The target is the glutathione S-transferase C-terminal domain-containing protein from Marinicaulis aureus.

Target sequence: MNAVRQPAESNKWLGALRWVRPLAEDAEITADLCFCSATLHPLVTRIRMPQFFAGPENASAVKKMGCDAMREYFQLVEDRLADRPWWYGETWSAMDAYLYWVFWRVEGAEFPVNDYPRFRDHARRMEERPSVQRAMEREDRMTAQLEAEGLAFTPPSVST

Starting minibinder sequence: DDDDDDRRRELRRLLREETSGVRFLAVILVDDGSMSPREAIRRLPFLFFLAFLSILFPFLRRRR

Co-folded model of the target and the binder:
Amino acid sequence: MNAVRQPAESNKWLGALRWVRPLAEDAEITADLCFCSATLHPLVTRIRMPQFFAGPENASAVKKMGCDAMREYFQLVEDRLADRPWWYGETWSAMDAYLYWVFWRVEGAEFPVNDYPRFRDHARRMEERPSVQRAMEREDRMTAQLEAEGLAFTPPSVST
Amino acid sequence: DDDDDDRRRELRRLLREETSGVRFLAVILVDDGSMSPREAIRRLPFLFFLAFLSILFPFLRRRR
Repeated sequence: MNAVRQPAESNKWLGALRWVRPLAEDAEITADLCFCSATLHPLVTRIRMPQFFAGPENASAVKKMGCDAMREYFQLVEDRLADRPWWYGETWSAMDAYLYWVFWRVEGAEFPVNDYPRFRDHARRMEERPSVQRAMEREDRMTAQLEAEGLAFTPPSVST
Repeated sequence: DDDDDDRRRELRRLLREETSGVRFLAVILVDDGSMSPREAIRRLPFLFFLAFLSILFPFLRRRR
């Protein structure tokens, strides 16, 4: 059992927390989180808000190109999960939380997530966590607040 | 000006989406006890900066 997870006892972190893992692995997960932030996250934005990149007339094309590019990365995650429940193995980490956010946001924008059953199963495992449920509720409350202010976001359809 | 208002609304929507990922990660890690709030403030803004910068490059180049 690593210092972050114990099956029979409450997990408590002591000392420095470095993305839930020891120092040597902290550099690896930092690089992987940068992949999420620099590559996956920008594609999420293109899929969800293509109008920022090409204006309304070309938004559908931007979304389609974003989805096509995202398929490569969803396949990369799918392959990584072939023999493990989490990105790094038997223990979840910050990487799984960011990957879930990516999955969740593009699922809500009609990305074909069902083509990736292992990543979908990973997403359902993340959704069982109370911390994830509470985070999603907070995002939903922020969306409701934007709706009340007349600033609601609606992803454009590909069928214009 | 209508164009300025539309641009301000779109920027607010973009900012909401761009902060969502880092906020989501922070809430989960702090709530789970995996990261202290002070560690979150120290480490997570770097990820937001990367995500935001990666989107701004193409957005700024669109003006060419």

All structures and binding effects described here come from computer prediction, not laboratory measurement.

## Round 1: G33→Y, S54→K, R62→E

The variant with G33→Y, S54→K and R62→E is predicted to be a weaker binder than the starting sequence, which remains our working design. In the binder's connecting loop, Y33 finds target W92 and S93, while K54 on helix 2 adds a hydrogen bond to target A38's backbone. However, E62 in the tail loses arginine's contact with target F53. New contacts alone do not guarantee a gain.

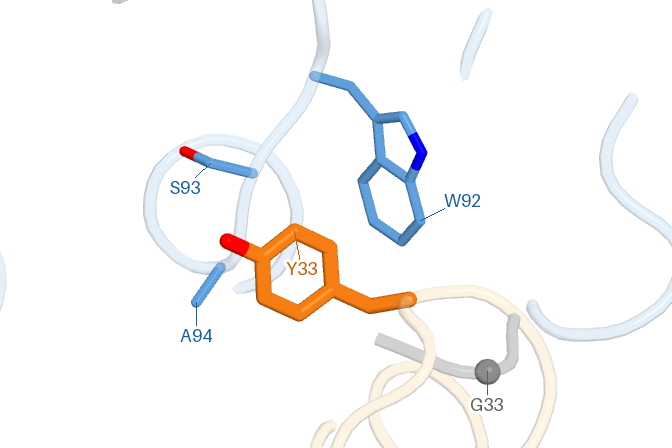
G33→Y near target W92, S93 and A94, with the old residue gray, the new one orange and the target blue. Each close-up shows one of several predicted models, with close polar atoms joined by dashes; the description keeps to bonds found in a majority of the models.

## Round 2: I28→Q, S34→V, S36→H

Together, I28→Q, S34→V and S36→H are unfavorable for predicted binding. On helix 1, I28 nestles among target W92, A97, S131, V132 and A135. Glutamine keeps only A97 and V132, suggesting that a polar amide suits this largely greasy pocket poorly. In the loop, V34 leans on target W92 and H36 finds no steady partner.

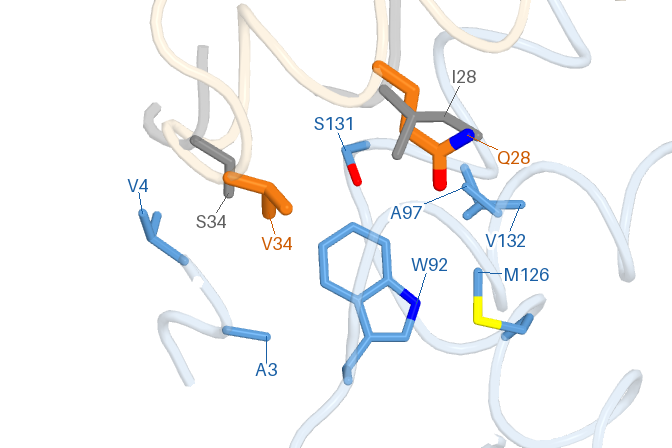
I28→Q and S34→V, with target residues including W92, A97 and V132.

## Round 3: E17→A, F24→W, R43→T

With E17→A, F24→W and R43→T, modelled binding falls far below the working design's, and the binder cannot be placed reliably. On helix 1, E17 normally forms salt bridges with target R48 and R105, and F24 sits among target Y100, W101 and W104. On helix 2, R43 rests on target W19. Disturbing any of these could contribute.

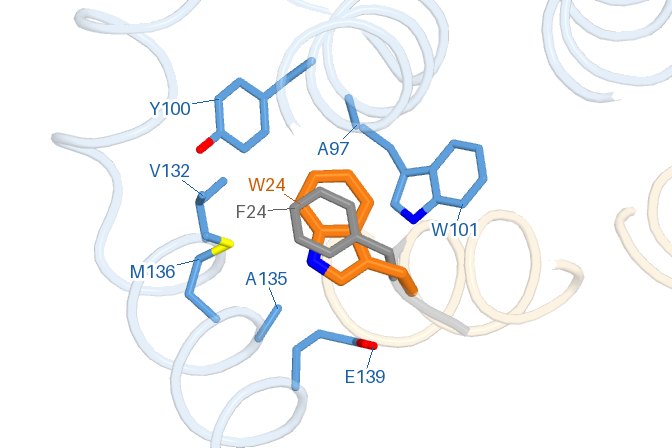
F24→W beside target Y100, W101 and M136.

## Round 4: L14→V, R16→K, E39→L

The L14→V, R16→K and E39→L variant is expected to bind more weakly than the working design. On helix 1, R16 bonds with target E139 and T143. Lysine keeps the charge but pairs with target E149 instead, perhaps because it lacks arginine's broad hydrogen-bonding head. Binder V14 retains contact with target F52, and position 39 stays unengaged.

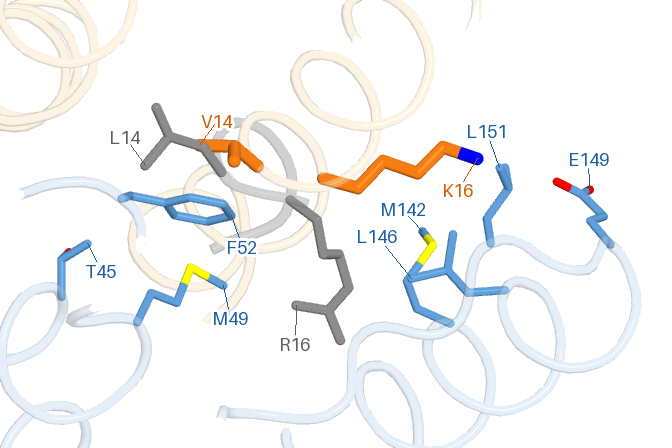
R16→K and L14→V near target F52, L146 and E149.

## Round 5: F24→Q, S34→Q, L44→D

Combining F24→Q, S34→Q and L44→D is strongly unfavorable for computed binding, leaving no dependable picture of the complex. Binder S34 only grazes the target beforehand, and L44 on helix 2 has no steady contact. Losing F24's ring from its aromatic pocket is a plausible cause, though aspartate could also unsettle helix 2.

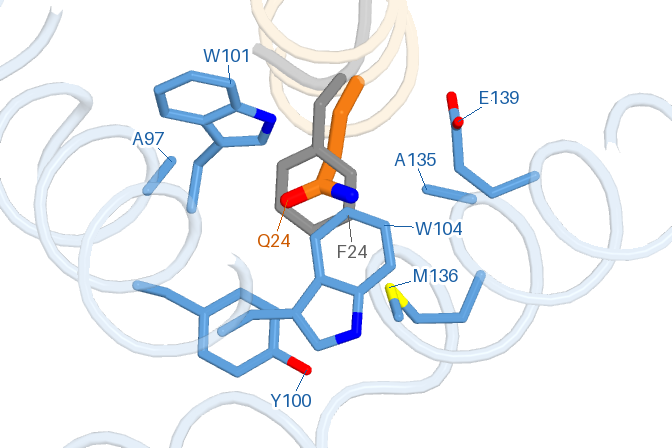
F24→Q among target Y100, W101 and W104.

## Round 6: E10→D, E17→A, D31→E

The E10→D, E17→A and D31→E variant underperforms the working design in predicted binding. All are on helix 1. D10 still touches target F52, and E31 keeps a salt bridge to target R134 while adding another to R138. Alanine at 17 gives up the bridges to target R48 and R105, which may outweigh that gain.

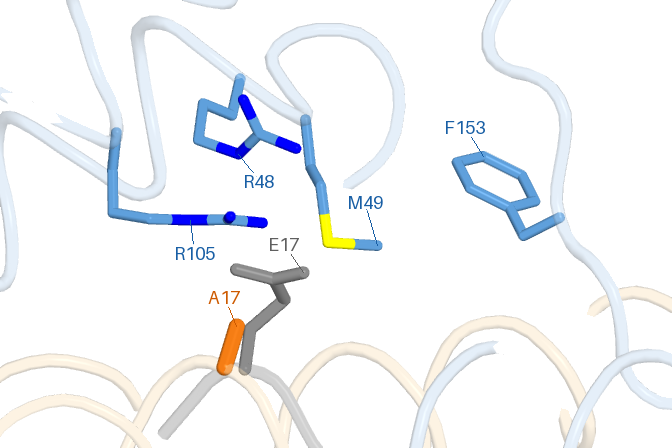
E17→A beside target R48, M49 and R105.

## Round 7: E39→F

E39→F alone gives a weaker predicted binder than the working design. The glutamate on helix 2 has no steady target partner, whereas phenylalanine reaches target I29, and binder S34 settles against target W92. These added contacts do not explain the decline.

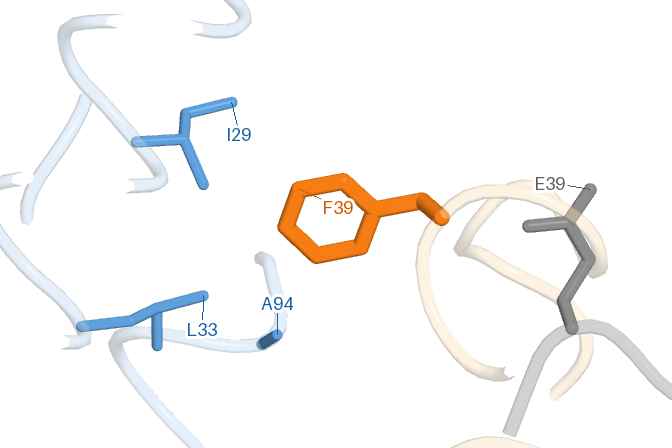
E39→F near target I29, L33 and A94.

## Round 8: D32→L

D32→L is unfavorable for modelled binding, and the binder's placement becomes uncertain. At the end of helix 1, D32 lies against target W92, forms a salt bridge with R129 and hydrogen-bonds to S131. Leucine can make neither polar interaction, so this isolated change suggests the carboxylate matters.

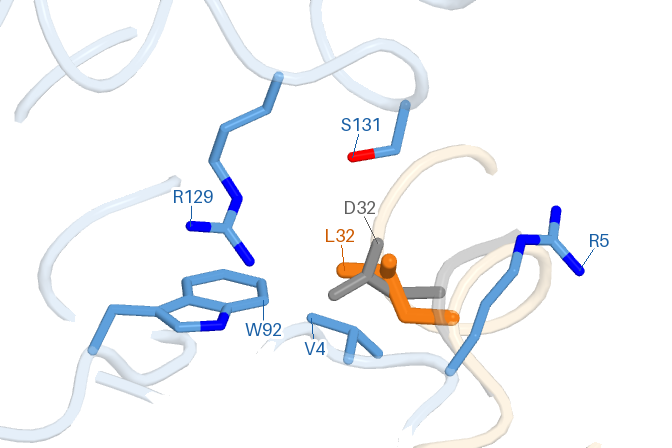
D32→L beside target W92, R129 and S131.

## Round 9: L14→I, D32→M, S34→N

With L14→I, D32→M and S34→N, predicted binding trails the working design by a wide margin. No trustworthy arrangement emerges. Methionine, like leucine, cannot replace D32's charge pairing with target R129. The larger drop could also involve binder position 14, previously against target F52, or the altered loop.

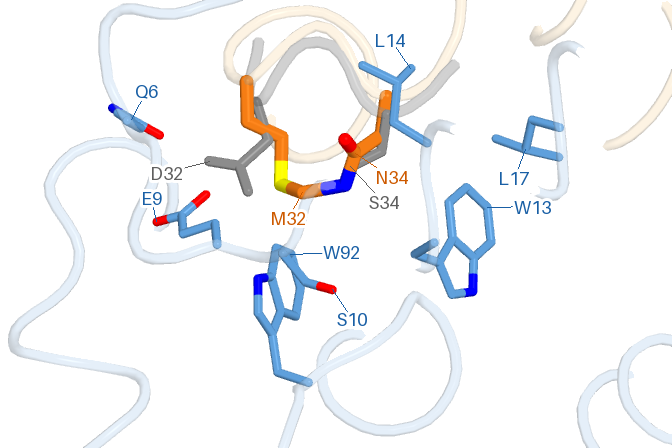
D32→M and S34→N, with target residues including W13, L17 and W92.

## Round 10: R16→K, F24→W, S54→R

The R16→K, F24→W and S54→R variant is computed to be a weaker binder than the working design. W24 fits the aromatic pocket and hydrogen-bonds to target A97's backbone, while R54 bonds to target A38's backbone. But K16 again loses target E139 and T143, and binder D32 loses its hydrogen bond to target S131. Tryptophan's own effect remains unresolved.

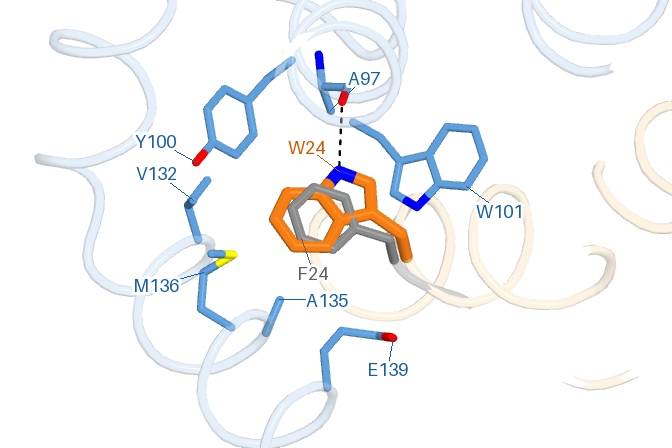
F24→W among target A97, Y100 and W101.

## Round 11: E10→F, I28→Y, G33→V

E10→F, I28→Y and G33→V are jointly unfavorable for predicted binding. Y28 leaves target S131, V132 and A135 for S93 and A94. The binder shifts, and its F24 loses target W104 and M136, hinting that tyrosine is too bulky at 28. Binder F10 stays on target F52, and V33 meets target A16.

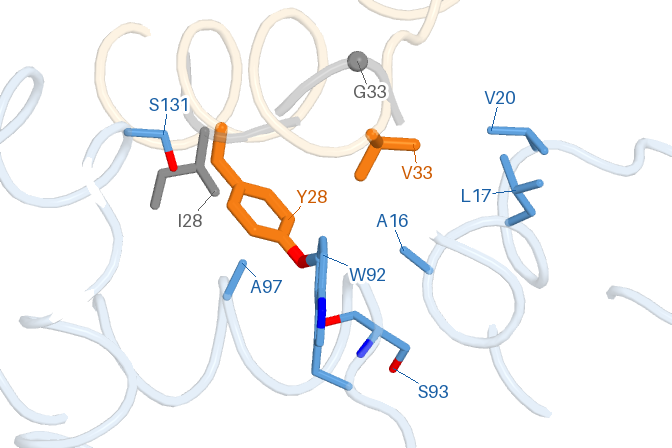
I28→Y and G33→V near target A16, W92 and S93.

## Round 12: S20→V, I28→N, A51→N

The S20→V, I28→N and A51→N variant underperforms the working design in modelled binding, with no reliable docking position. Valine cannot reproduce the hydrogen bonds from S20, on helix 1, to target W101 and E139. Position 28 again turns polar, and asparagine may crowd the spot where helix 2's A51 meets target S37 and H41.

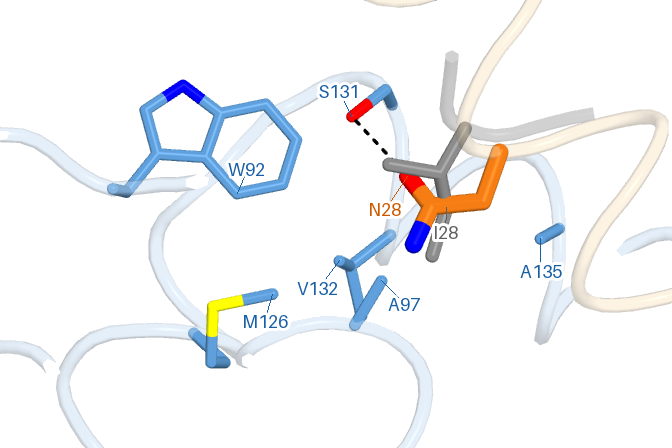
I28→N beside target W92, V132 and A135.

## Round 13: E17→Y, D31→G, E39→F

E17→Y, D31→G and E39→F yield a weaker predicted binder, so the working design is still the starting sequence. Y17 hydrogen-bonds to target R48 but forfeits the salt bridges, G31 loses the bridge to target R134, and F39 has no lasting contact. Removing acids opposite these arginines probably contributes.

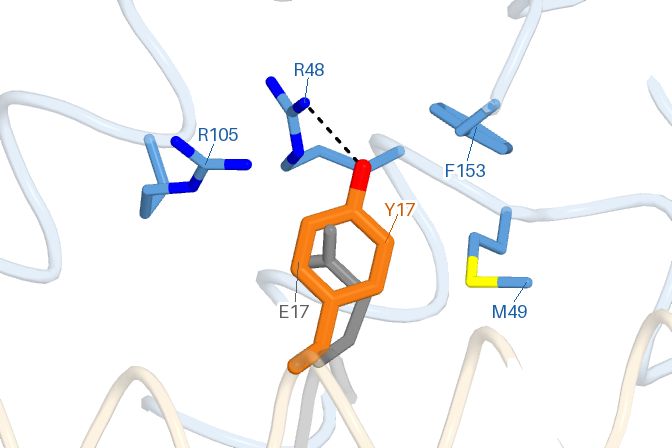
E17→Y near target R48, M49 and R105.

## Round 14: E18→T

E18→T is favorable for predicted binding and enters the working design. On helix 1, glutamate hydrogen-bonds to target H41 and T45, whereas threonine only brushes H41. That histidine now engages the binder's E17 backbone and I55, while losing A51. A shorter side chain may let the helices settle more comfortably around it.

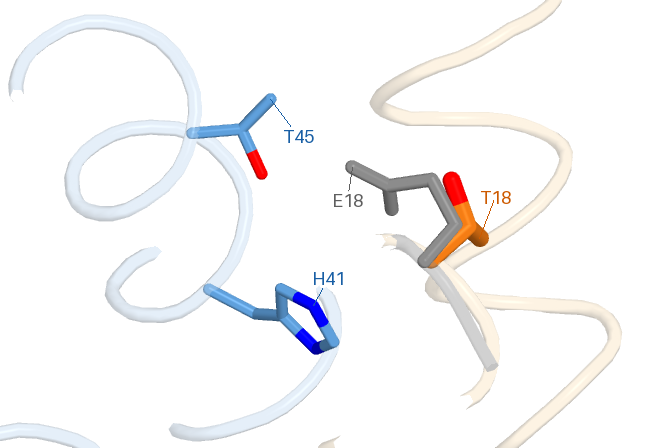
E18→T beside target H41 and T45.

## Round 15: S34→I

The S34→I variant's computed binding roughly parallels that of the new working design, so serine stays. Isoleucine turns a glancing loop contact with target W92 into steady packing, but extra hydrophobic surface here appears to offer little.

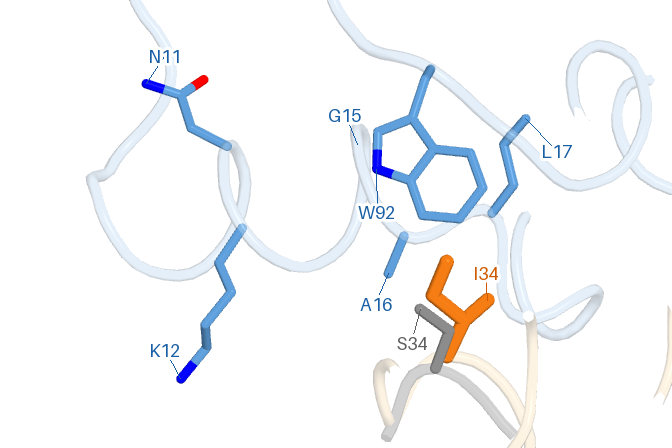
S34→I near target N11, K12 and W92.

## Round 16: S20→R, G21→D, L25→I

The S20→R, G21→D and L25→I variant is predicted to be a stronger binder than the working design, and these helix 1 changes all carry forward. R20 trades serine's hydrogen bonds for a salt bridge to target E139, a hydrogen bond to T143 and packing against M142. D21 hydrogen-bonds to target H41 and W101, which glycine scarcely reaches. Position 25 moves from target A94 to Y98 and W101.

The binder shifts, losing contacts with target L146, E149 and L151. Closer engagement mid-helix may compensate, though no single change can claim the credit.

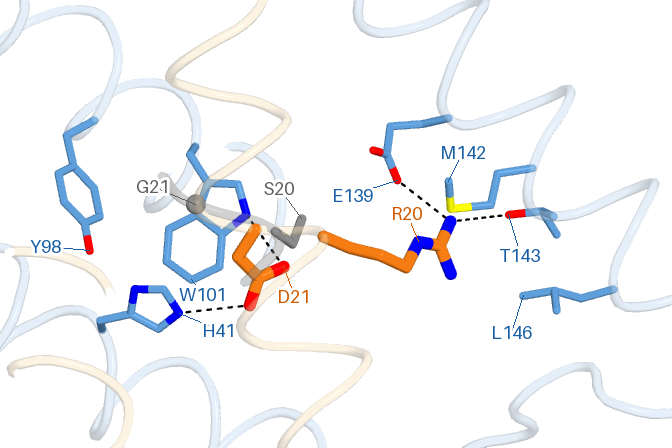
S20→R and G21→D among target H41, W101, E139 and T143.

## Round 17: P45→G, L50→I, R61→A

P45→G, L50→I and R61→A are together favorable for modelled binding and join the working design. All lie on helix 2. I50 keeps target S37 and A38 but loses C34, while positions 45 and 61 have no steady target contact before or after. Elsewhere, binder V27 gains target A135 and some other contacts lapse. Removing proline might relax the helix, but the contacts offer no clear explanation.

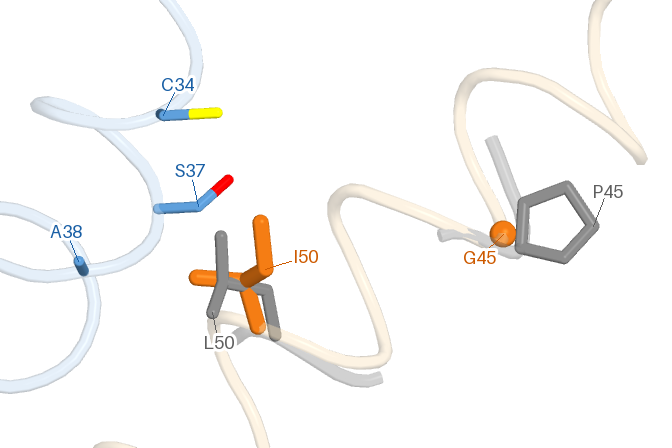
L50→I and P45→G, with target C34, S37 and A38.

## What this target wants

The best design combines E18→T, S20→R, G21→D, L25→I, P45→G, L50→I and R61→A. It is predicted to bind far better than the start, with a confidently modelled interface.

Final sequence: DDDDDDRRRELRRLLRETTRDVRFIAVILVDDGSMSPREAIRRLGFLFFIAFLSILFPFLARRR

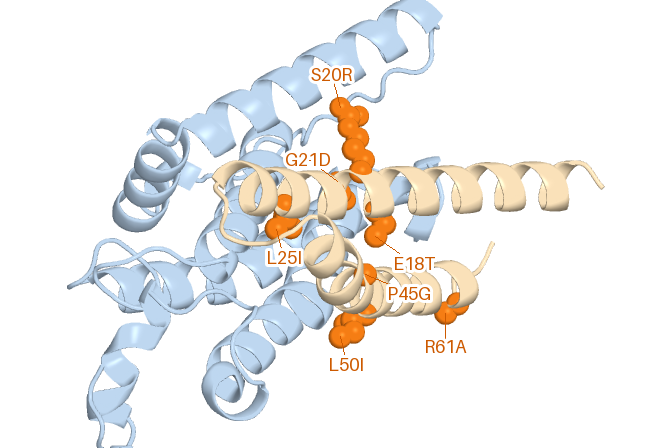
The final complex, with the target pale blue, the binder pale orange and side chains that differ from the start as orange spheres.

The predictions favor a hydrophobic core on helix 1: aromatic F24 among target Y100, W101 and W104, with aliphatic I25 against target Y98 and W101, and I28 against target W92, V132 and A135. Polar partners flank it, pairing binder R20 with target E139, D21 with H41, D31 with R134 and D32 with R129. At binder position 18, compact threonine is preferred to glutamate. Helix 2 adds mostly nonpolar packing through L47, I50, A51 and I55, while binder L14 and F59 cover target F52 and F53.

The predictions disfavor leucine in place of the acid at binder position 32, and phenylalanine at 39. With less certainty, since the changes come in groups, they also argue against amides at 24 or 28, tyrosine at 28, lysine at 16 and losing the acid at 17, although the original polar contacts at 16 and 17 are absent from the final complex.